Student: The target is an HMA domain-containing protein from Acidobacteriota: MKVANESTSEPRKNDNGFTTVTAPEIVCGGCASSITKAFADVEGVSAVEVDVQTKRVTVHHDQATSREKIVEVLDRAGYSAE

The starting antibody Fv, numbered sequentially along each chain, is: VH: QVQLQESGPGLVKPSETLSLTCTVSGFSIDNQLWHWVRQAPGKGLEWLGVIASGGVTYYNTPFTSRLTISVDTSKNQFSLKLSSVTAADTAVYYCARSFFLAFDHWGQGTLVTVSS VL: EIVLTQSPDFQSVTPKEKVTITCRASQSISSHLHWYQQKPDQSPKLLIKHASELESGIPSRFSGSGSGTDFTLTINSLEAEDAATYYCQQSYNYPATFGQGTKLEIK

A model of the two together, with the target as the first chain:
Amino acid sequence: MKVANESTSEPRKNDNGFTTVTAPEIVCGGCASSITKAFADVEGVSAVEVDVQTKRVTVHHDQATSREKIVEVLDRAGYSAE
Amino acid sequence: QVQLQESGPGLVKPSETLSLTCTVSGFSIDNQLWHWVRQAPGKGLEWLGVIASGGVTYYNTPFTSRLTISVDTSKNQFSLKLSSVTAADTAVYYCARSFFLAFDHWGQGTLVTVSS
Amino acid sequence: EIVLTQSPDFQSVTPKEKVTITCRASQSISSHLHWYQQKPDQSPKLLIKHASELESGIPSRFSGSGSGTDFTLTINSLEAEDAATYYCQQSYNYPATFGQGTKLEIK
């Protein structure tokens, strides 16, 4: 069980992972900004990459962050994952 | 326009710590993935690890006990420390950025020699 | 760890010929395979991303194909400046891994 209240400046080794999904509703740069903002306050997310041309999103996150959580955040922002 | 530049000592004694810094210019280091890759003379490319701007890392398995990658967003820099070096750690060290996990920008590389 | 095996290790080629370099992954990696060119004393340069997407600024004589485990880099009508070592790299999962390289020389 992780220590949930620790806000140390030292990162955990090998806790970085990533999830890539396709979200067909991505159509413009505004979509990229909205998606990036949707993840800004999500604990465990360290970076978000959006490719408008291919409609892909890669979310970089810790091992505790599930694909289901990522899809849920995208759904709430209006970008259902395939 | 994005430029990466490695800096640090080119000669390190065995058992000491190799320390390098990558300075990023022309682009903010925030919300990006930053990597270290090395290449021993005459050999292929070896990925060392990655850091995101929030400090979350992944290190290649052989290096998990010796490698520390860190980021300083205020200086737009990220760095590498590799402890307890041996001659096997002699290599050209590259910093790199990834986009969708392809390495689209590389520093020029810096040779680090480990010699007693 | 995903192992990438390139073929051939070395090839000597005449200008204007077609060159094919292969990369085989130890497991399926979908299209998460990228190609780099490295000239002596230079940094690697990204050529092809995601198996077949030509990177901006790369000449159209370079192309990539494949998915799953078998991938190909093709140089149509080789030029003298293409003498270099070529690497494949997978991004399917961490740790990132590279093929052992293919050295291409001009006859």

Where do they meet?

Tutor: On target strands carrying Asn16, Phe18, Glu49, Arg56 and His60, and a loop carrying Lys13 and Asn14. Every binding verdict here comes from scoring a predicted structure, so neither structures nor outcomes are measured.

Student: VL His50 rests against target Arg56. How does p.His50Tyr compare with the baseline, our best design so far?

Tutor: It is predicted to be neutral, so histidine stays. Tyrosine also meets Arg56, suggesting that either ring serves.

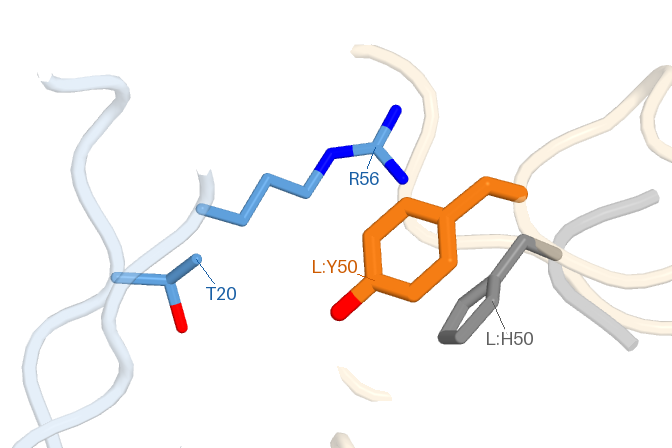
VL p.His50Tyr beside target Thr20 and Arg56, with the old side chain gray, the new orange and target residues blue. Each close-up shows one of several predicted models, with close polar atoms joined by dashes; only those that persist from model to model count as bonds in the text.

Student: VH Phe100 lies across target residues 49–51 and 56–58, its backbone hydrogen-bonding to Glu49. What about p.Phe100Arg?

Tutor: That mutant is expected to be a far weaker binder. It has no reliable placement, so repulsion from target Arg56 is only a guess.

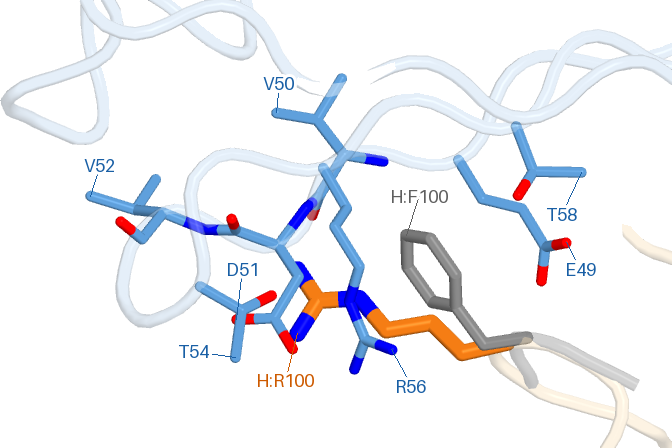
VH p.Phe100Arg overlaid on the baseline pose, near target Glu49, Asp51 and Arg56.

Student: And VH p.Leu33Asn, where leucine touches target His60?

Tutor: It is predicted to be very harmful, and the docking becomes uncertain. A polar amide may be a poor substitute for leucine's nonpolar surface against that ring.

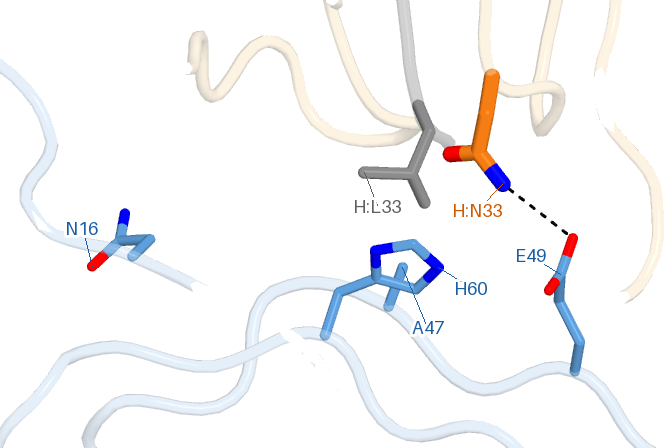
VH p.Leu33Asn with target Ala47, Glu49 and His60.

Student: Suppose VH p.Tyr58Asn, p.Ser98Ala and p.Leu101Gly come together. On the target, Tyr58 meets Asn14 and Asn16, Ser98 grazes Glu49, and Leu101 covers Phe18 and His60.

Tutor: The combination is far inferior by the score, with no convincing complex. Losing two large side chains probably costs packing, but no single edit can be blamed.

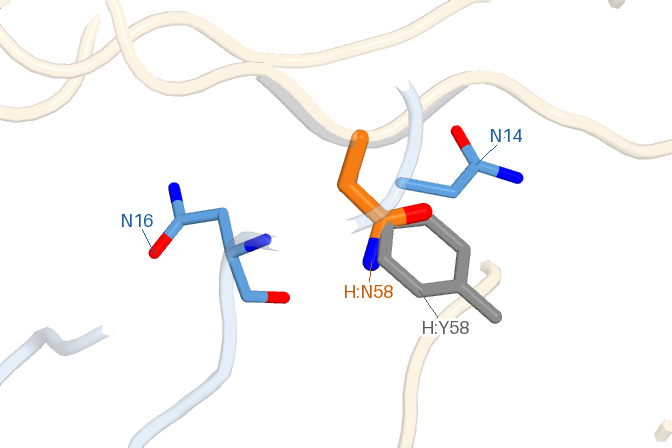
VH p.Tyr58Asn overlaid on the baseline pose, near target Asn14 and Asn16.

Student: VL Tyr94, in CDR-L3, contacts target Asn16 and Phe18. What does p.Tyr94Ile do?

Tutor: It is predicted to be strongly deleterious. The arrangement is unresolved; perhaps a branched side chain cannot replace the flat phenol.

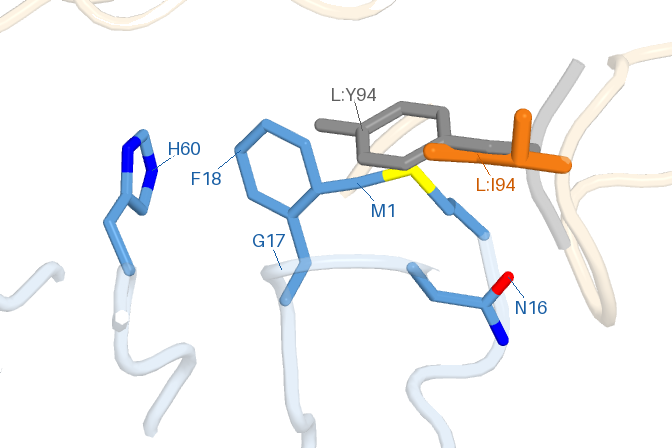
VL p.Tyr94Ile with target Asn16, Gly17 and Phe18.

Student: And VL p.Tyr94Phe, at those same contacts?

Tutor: A much weaker binder is expected, again without a dependable pose. Phenylalanine lacks only the hydroxyl, so the ring alone seems insufficient.

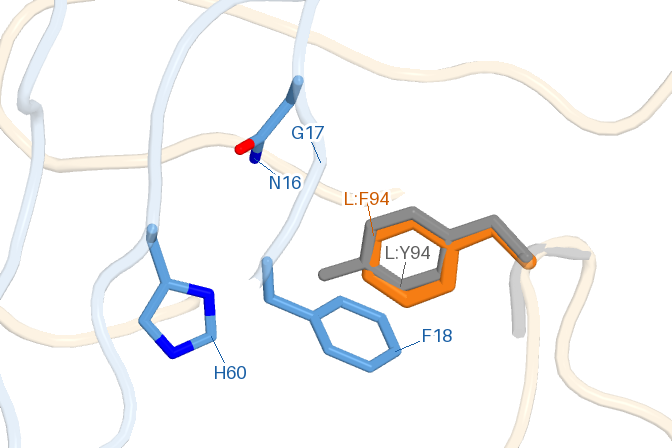
VL p.Tyr94Phe overlaid on the baseline pose, near target Asn16 and Phe18.

Student: What if VL p.Tyr94Phe joins VH p.Tyr58His and p.Tyr59Leu? VH Tyr58 touches target Asn14 and Asn16, while VH Tyr59 meets target Lys13 and hydrogen-bonds through its backbone to Asn14.

Tutor: Together they are predicted to be very harmful, leaving no trustworthy contacts. The VL edit does that alone, so we learn little about the VH pair.

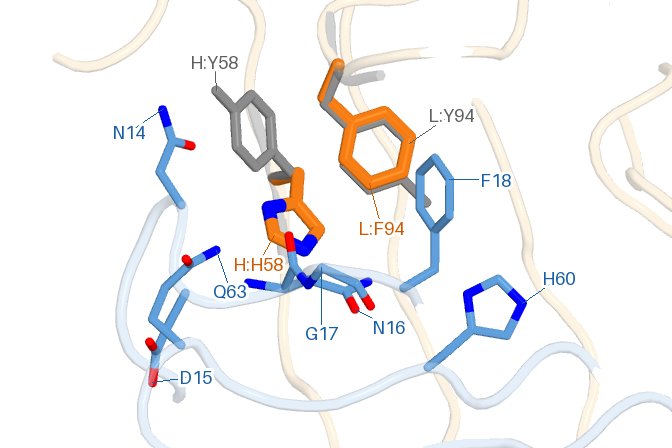
VL p.Tyr94Phe and VH p.Tyr58His overlaid on the baseline pose, near target Asn14, Asn16 and Phe18.

Student: How about VL p.Tyr94Asn, beside target Asn16 and Phe18?

Tutor: By the score it is far inferior, and its placement is uncertain. Polarity without tyrosine's ring and reach apparently falls short too.

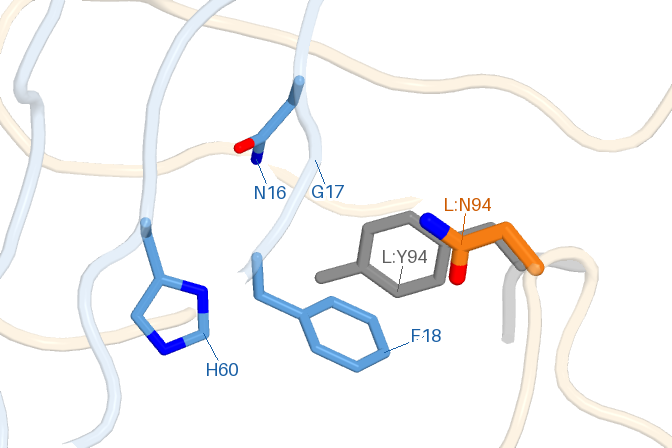
VL p.Tyr94Asn overlaid on the baseline pose, near target Asn16 and Phe18.

Student: VH Val50, in CDR-H2, just brushes target Asn16. What follows from p.Val50Ile?

Tutor: It is predicted to be helpful and enters the baseline. Ile50 has no consistent target contact, while VH Leu33 gains target Glu49 and VL Glu53 loses its salt bridge to target Arg56. These contacts don't readily explain the gain, which may be indirect.

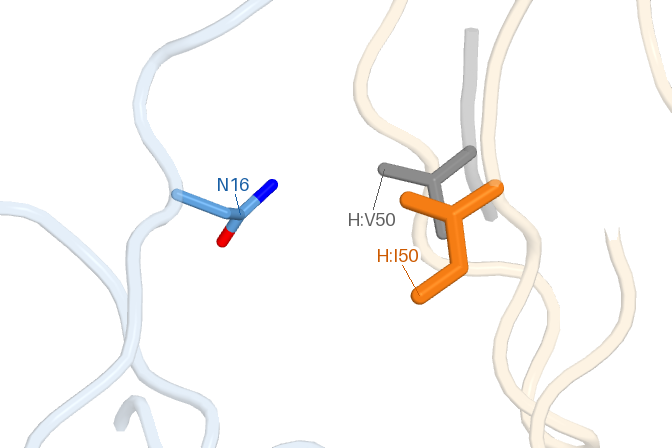
VH p.Val50Ile with target Asn16.

Student: VH Leu101 sits against target Phe18 and His60. What about p.Leu101His?

Tutor: This is predicted to be highly deleterious, with no settled docking. Those two rings probably prefer a nonpolar neighbor.

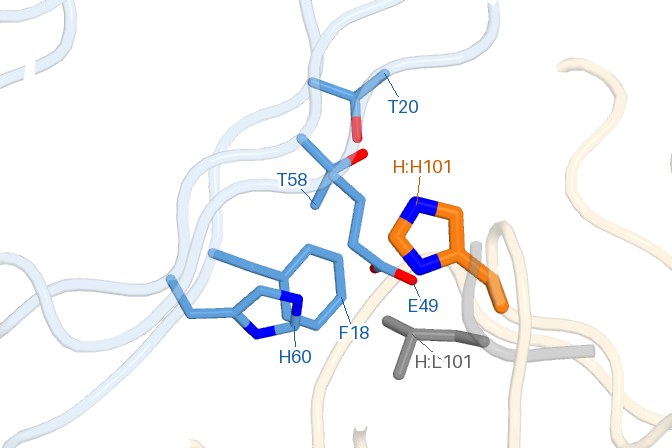
VH p.Leu101His overlaid on the baseline pose, near target Phe18 and His60.

Student: Take VH p.Phe100Gln with VL p.Ser31Asp and p.Asn93Gly. VH Phe100 spans the strands around target Glu49 and Thr58, VL Ser31 has no regular partner, and VL Asn93 skims target Phe18.

Tutor: The mutant is predicted to be beneficial, and all three edits carry forward. Gln100 keeps the backbone hydrogen bond to target Glu49, adds bonds to that residue's backbone and to Thr58, and touches Asp51. VL Asp31 and Glu53 both form salt bridges with target Arg56, while VL Gly93 remains peripheral. The polar pairings plausibly outweigh the lost packing, though no edit is isolated.

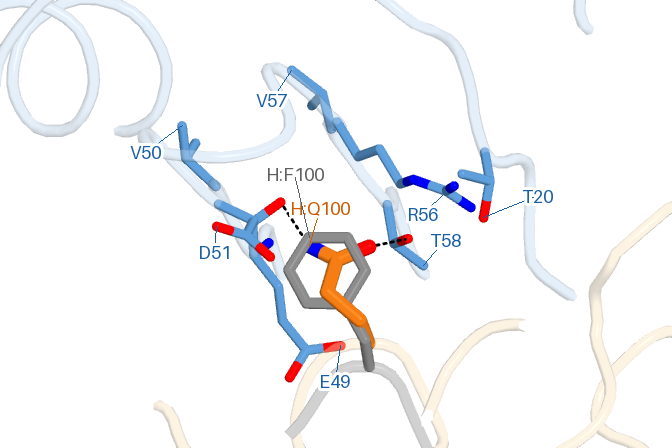
VH p.Phe100Gln with target Glu49, Asp51, Arg56 and Thr58.

Student: VL His50 also touches target Arg56. How does p.His50Glu fare?

Tutor: It is expected to be a far weaker binder and cannot be placed reliably. Since tyrosine is tolerated, Arg56 may need a ring here, or another acid may crowd VL Asp31 and Glu53.

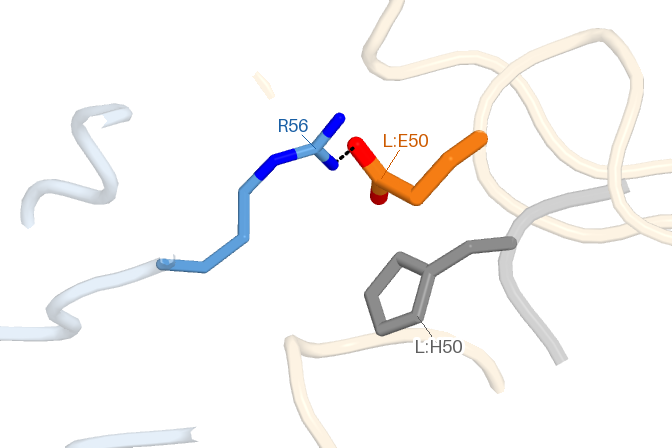
VL p.His50Glu with target Arg56.

Student: VH Ala52 scarcely reaches target Ser46. What about p.Ala52Ile?

Tutor: It is far superior by the score and becomes the baseline. Ile52 presses against target Ser46 and His60, probably filling space that alanine leaves empty.

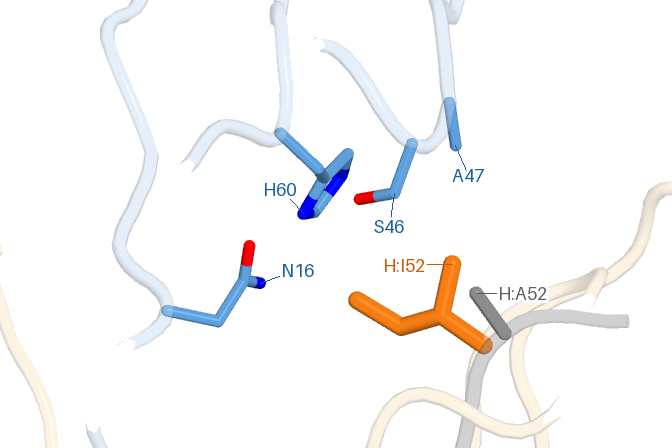
VH p.Ala52Ile with target Ser46, Ala47 and His60.

Student: Consider VH p.Leu33Gly, p.Ile52Met and p.Phe99Leu. Leu33 touches target Glu49 and His60, Ile52 target Ser46 and His60, and Phe99 target Glu49, Val50 and Asp51.

Tutor: The set is predicted to be severely harmful, and no clear complex emerges. Packing around target His60 and Glu49 may unravel, but the edits' shares are unknown.

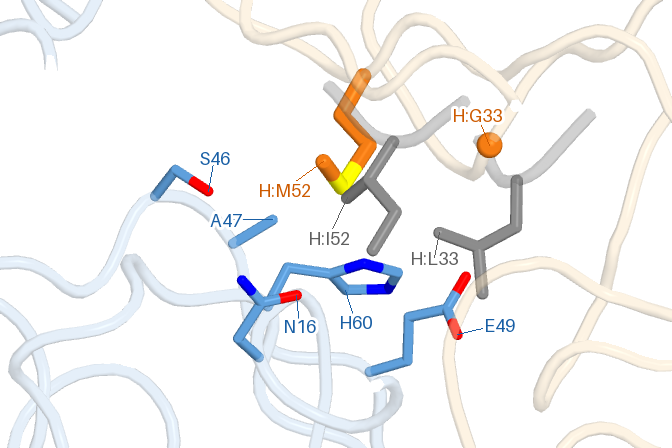
VH p.Ile52Met and p.Leu33Gly with target Ser46, Glu49 and His60.

Student: And VL p.Ser91Arg, where serine lightly touches target Phe18?

Tutor: Expect a much weaker binder. The pose is uncertain, though a long, charged side chain may not fit beside that ring.

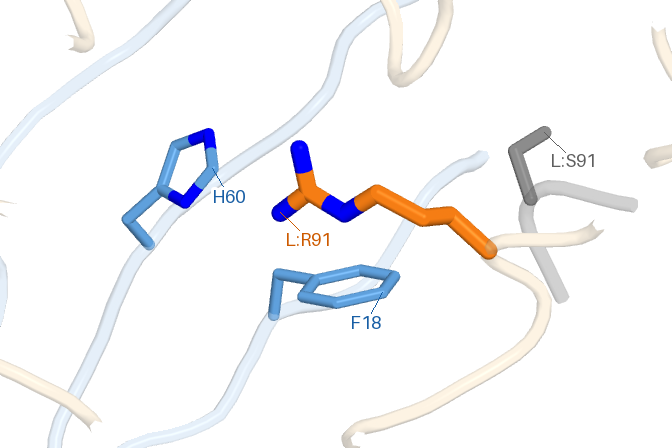
VL p.Ser91Arg with target Phe18 and His60.

Student: VL Tyr94 now contacts target Asn16, Gly17 and Phe18. What does p.Tyr94Phe do on this baseline?

Tutor: It is predicted to be strongly deleterious, so tyrosine stays. Phenylalanine keeps Gly17 and Phe18 but loses Asn16, suggesting that the hydroxyl helps engage that polar residue.

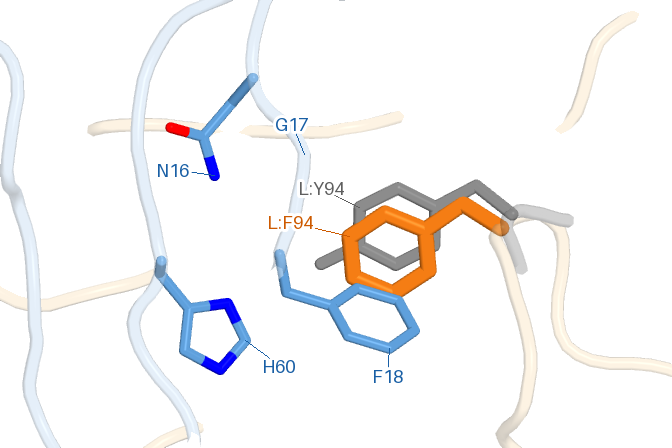
VL p.Tyr94Phe with target Asn16, Gly17 and Phe18.

Student: Which design is best overall?

Tutor: The one carrying VH p.Val50Ile, p.Ala52Ile and p.Phe100Gln with VL p.Ser31Asp and p.Asn93Gly. It is expected to be a far stronger binder than the start, and its interface is modelled confidently.

Its sequence is: VH: QVQLQESGPGLVKPSETLSLTCTVSGFSIDNQLWHWVRQAPGKGLEWLGIIISGGVTYYNTPFTSRLTISVDTSKNQFSLKLSSVTAADTAVYYCARSFQLAFDHWGQGTLVTVSS VL: EIVLTQSPDFQSVTPKEKVTITCRASQSISDHLHWYQQKPDQSPKLLIKHASELESGIPSRFSGSGSGTDFTLTINSLEAEDAATYYCQQSYGYPATFGQGTKLEIK

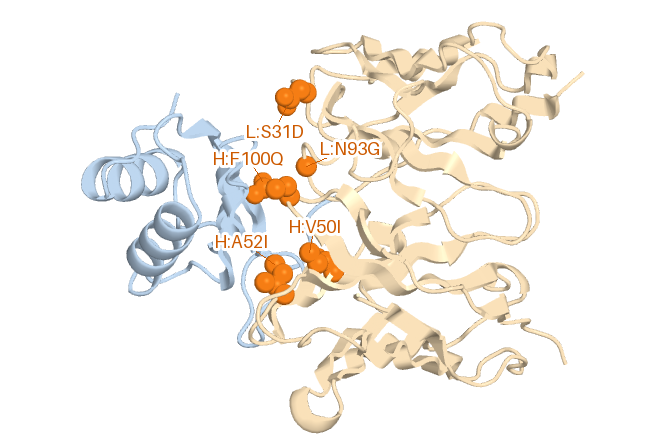
The whole final complex, target pale blue and binder pale orange, with side chains that differ from the start as orange spheres.

Student: So what does this target want?

Tutor: The predictions favor nonpolar side chains around target His60: VH Leu33, Ile52 and Leu101, the last also covering target Phe18. They favor isoleucine at VH 50 too, despite its lack of steady contact. Against target Asn16 to Phe18 they want VL Tyr94, with both ring and hydroxyl.

On the polar side, they favor a ring at VL 50 against target Arg56, and the combination in which VH Gln100 hydrogen-bonds to target Glu49 and Thr58 while VL Asp31 and Glu53 pair with Arg56.

They argue against polar replacements for the two leucines, arginine at VH 100 or VL 91, glutamate at VL 50, and trimming several packing side chains at once.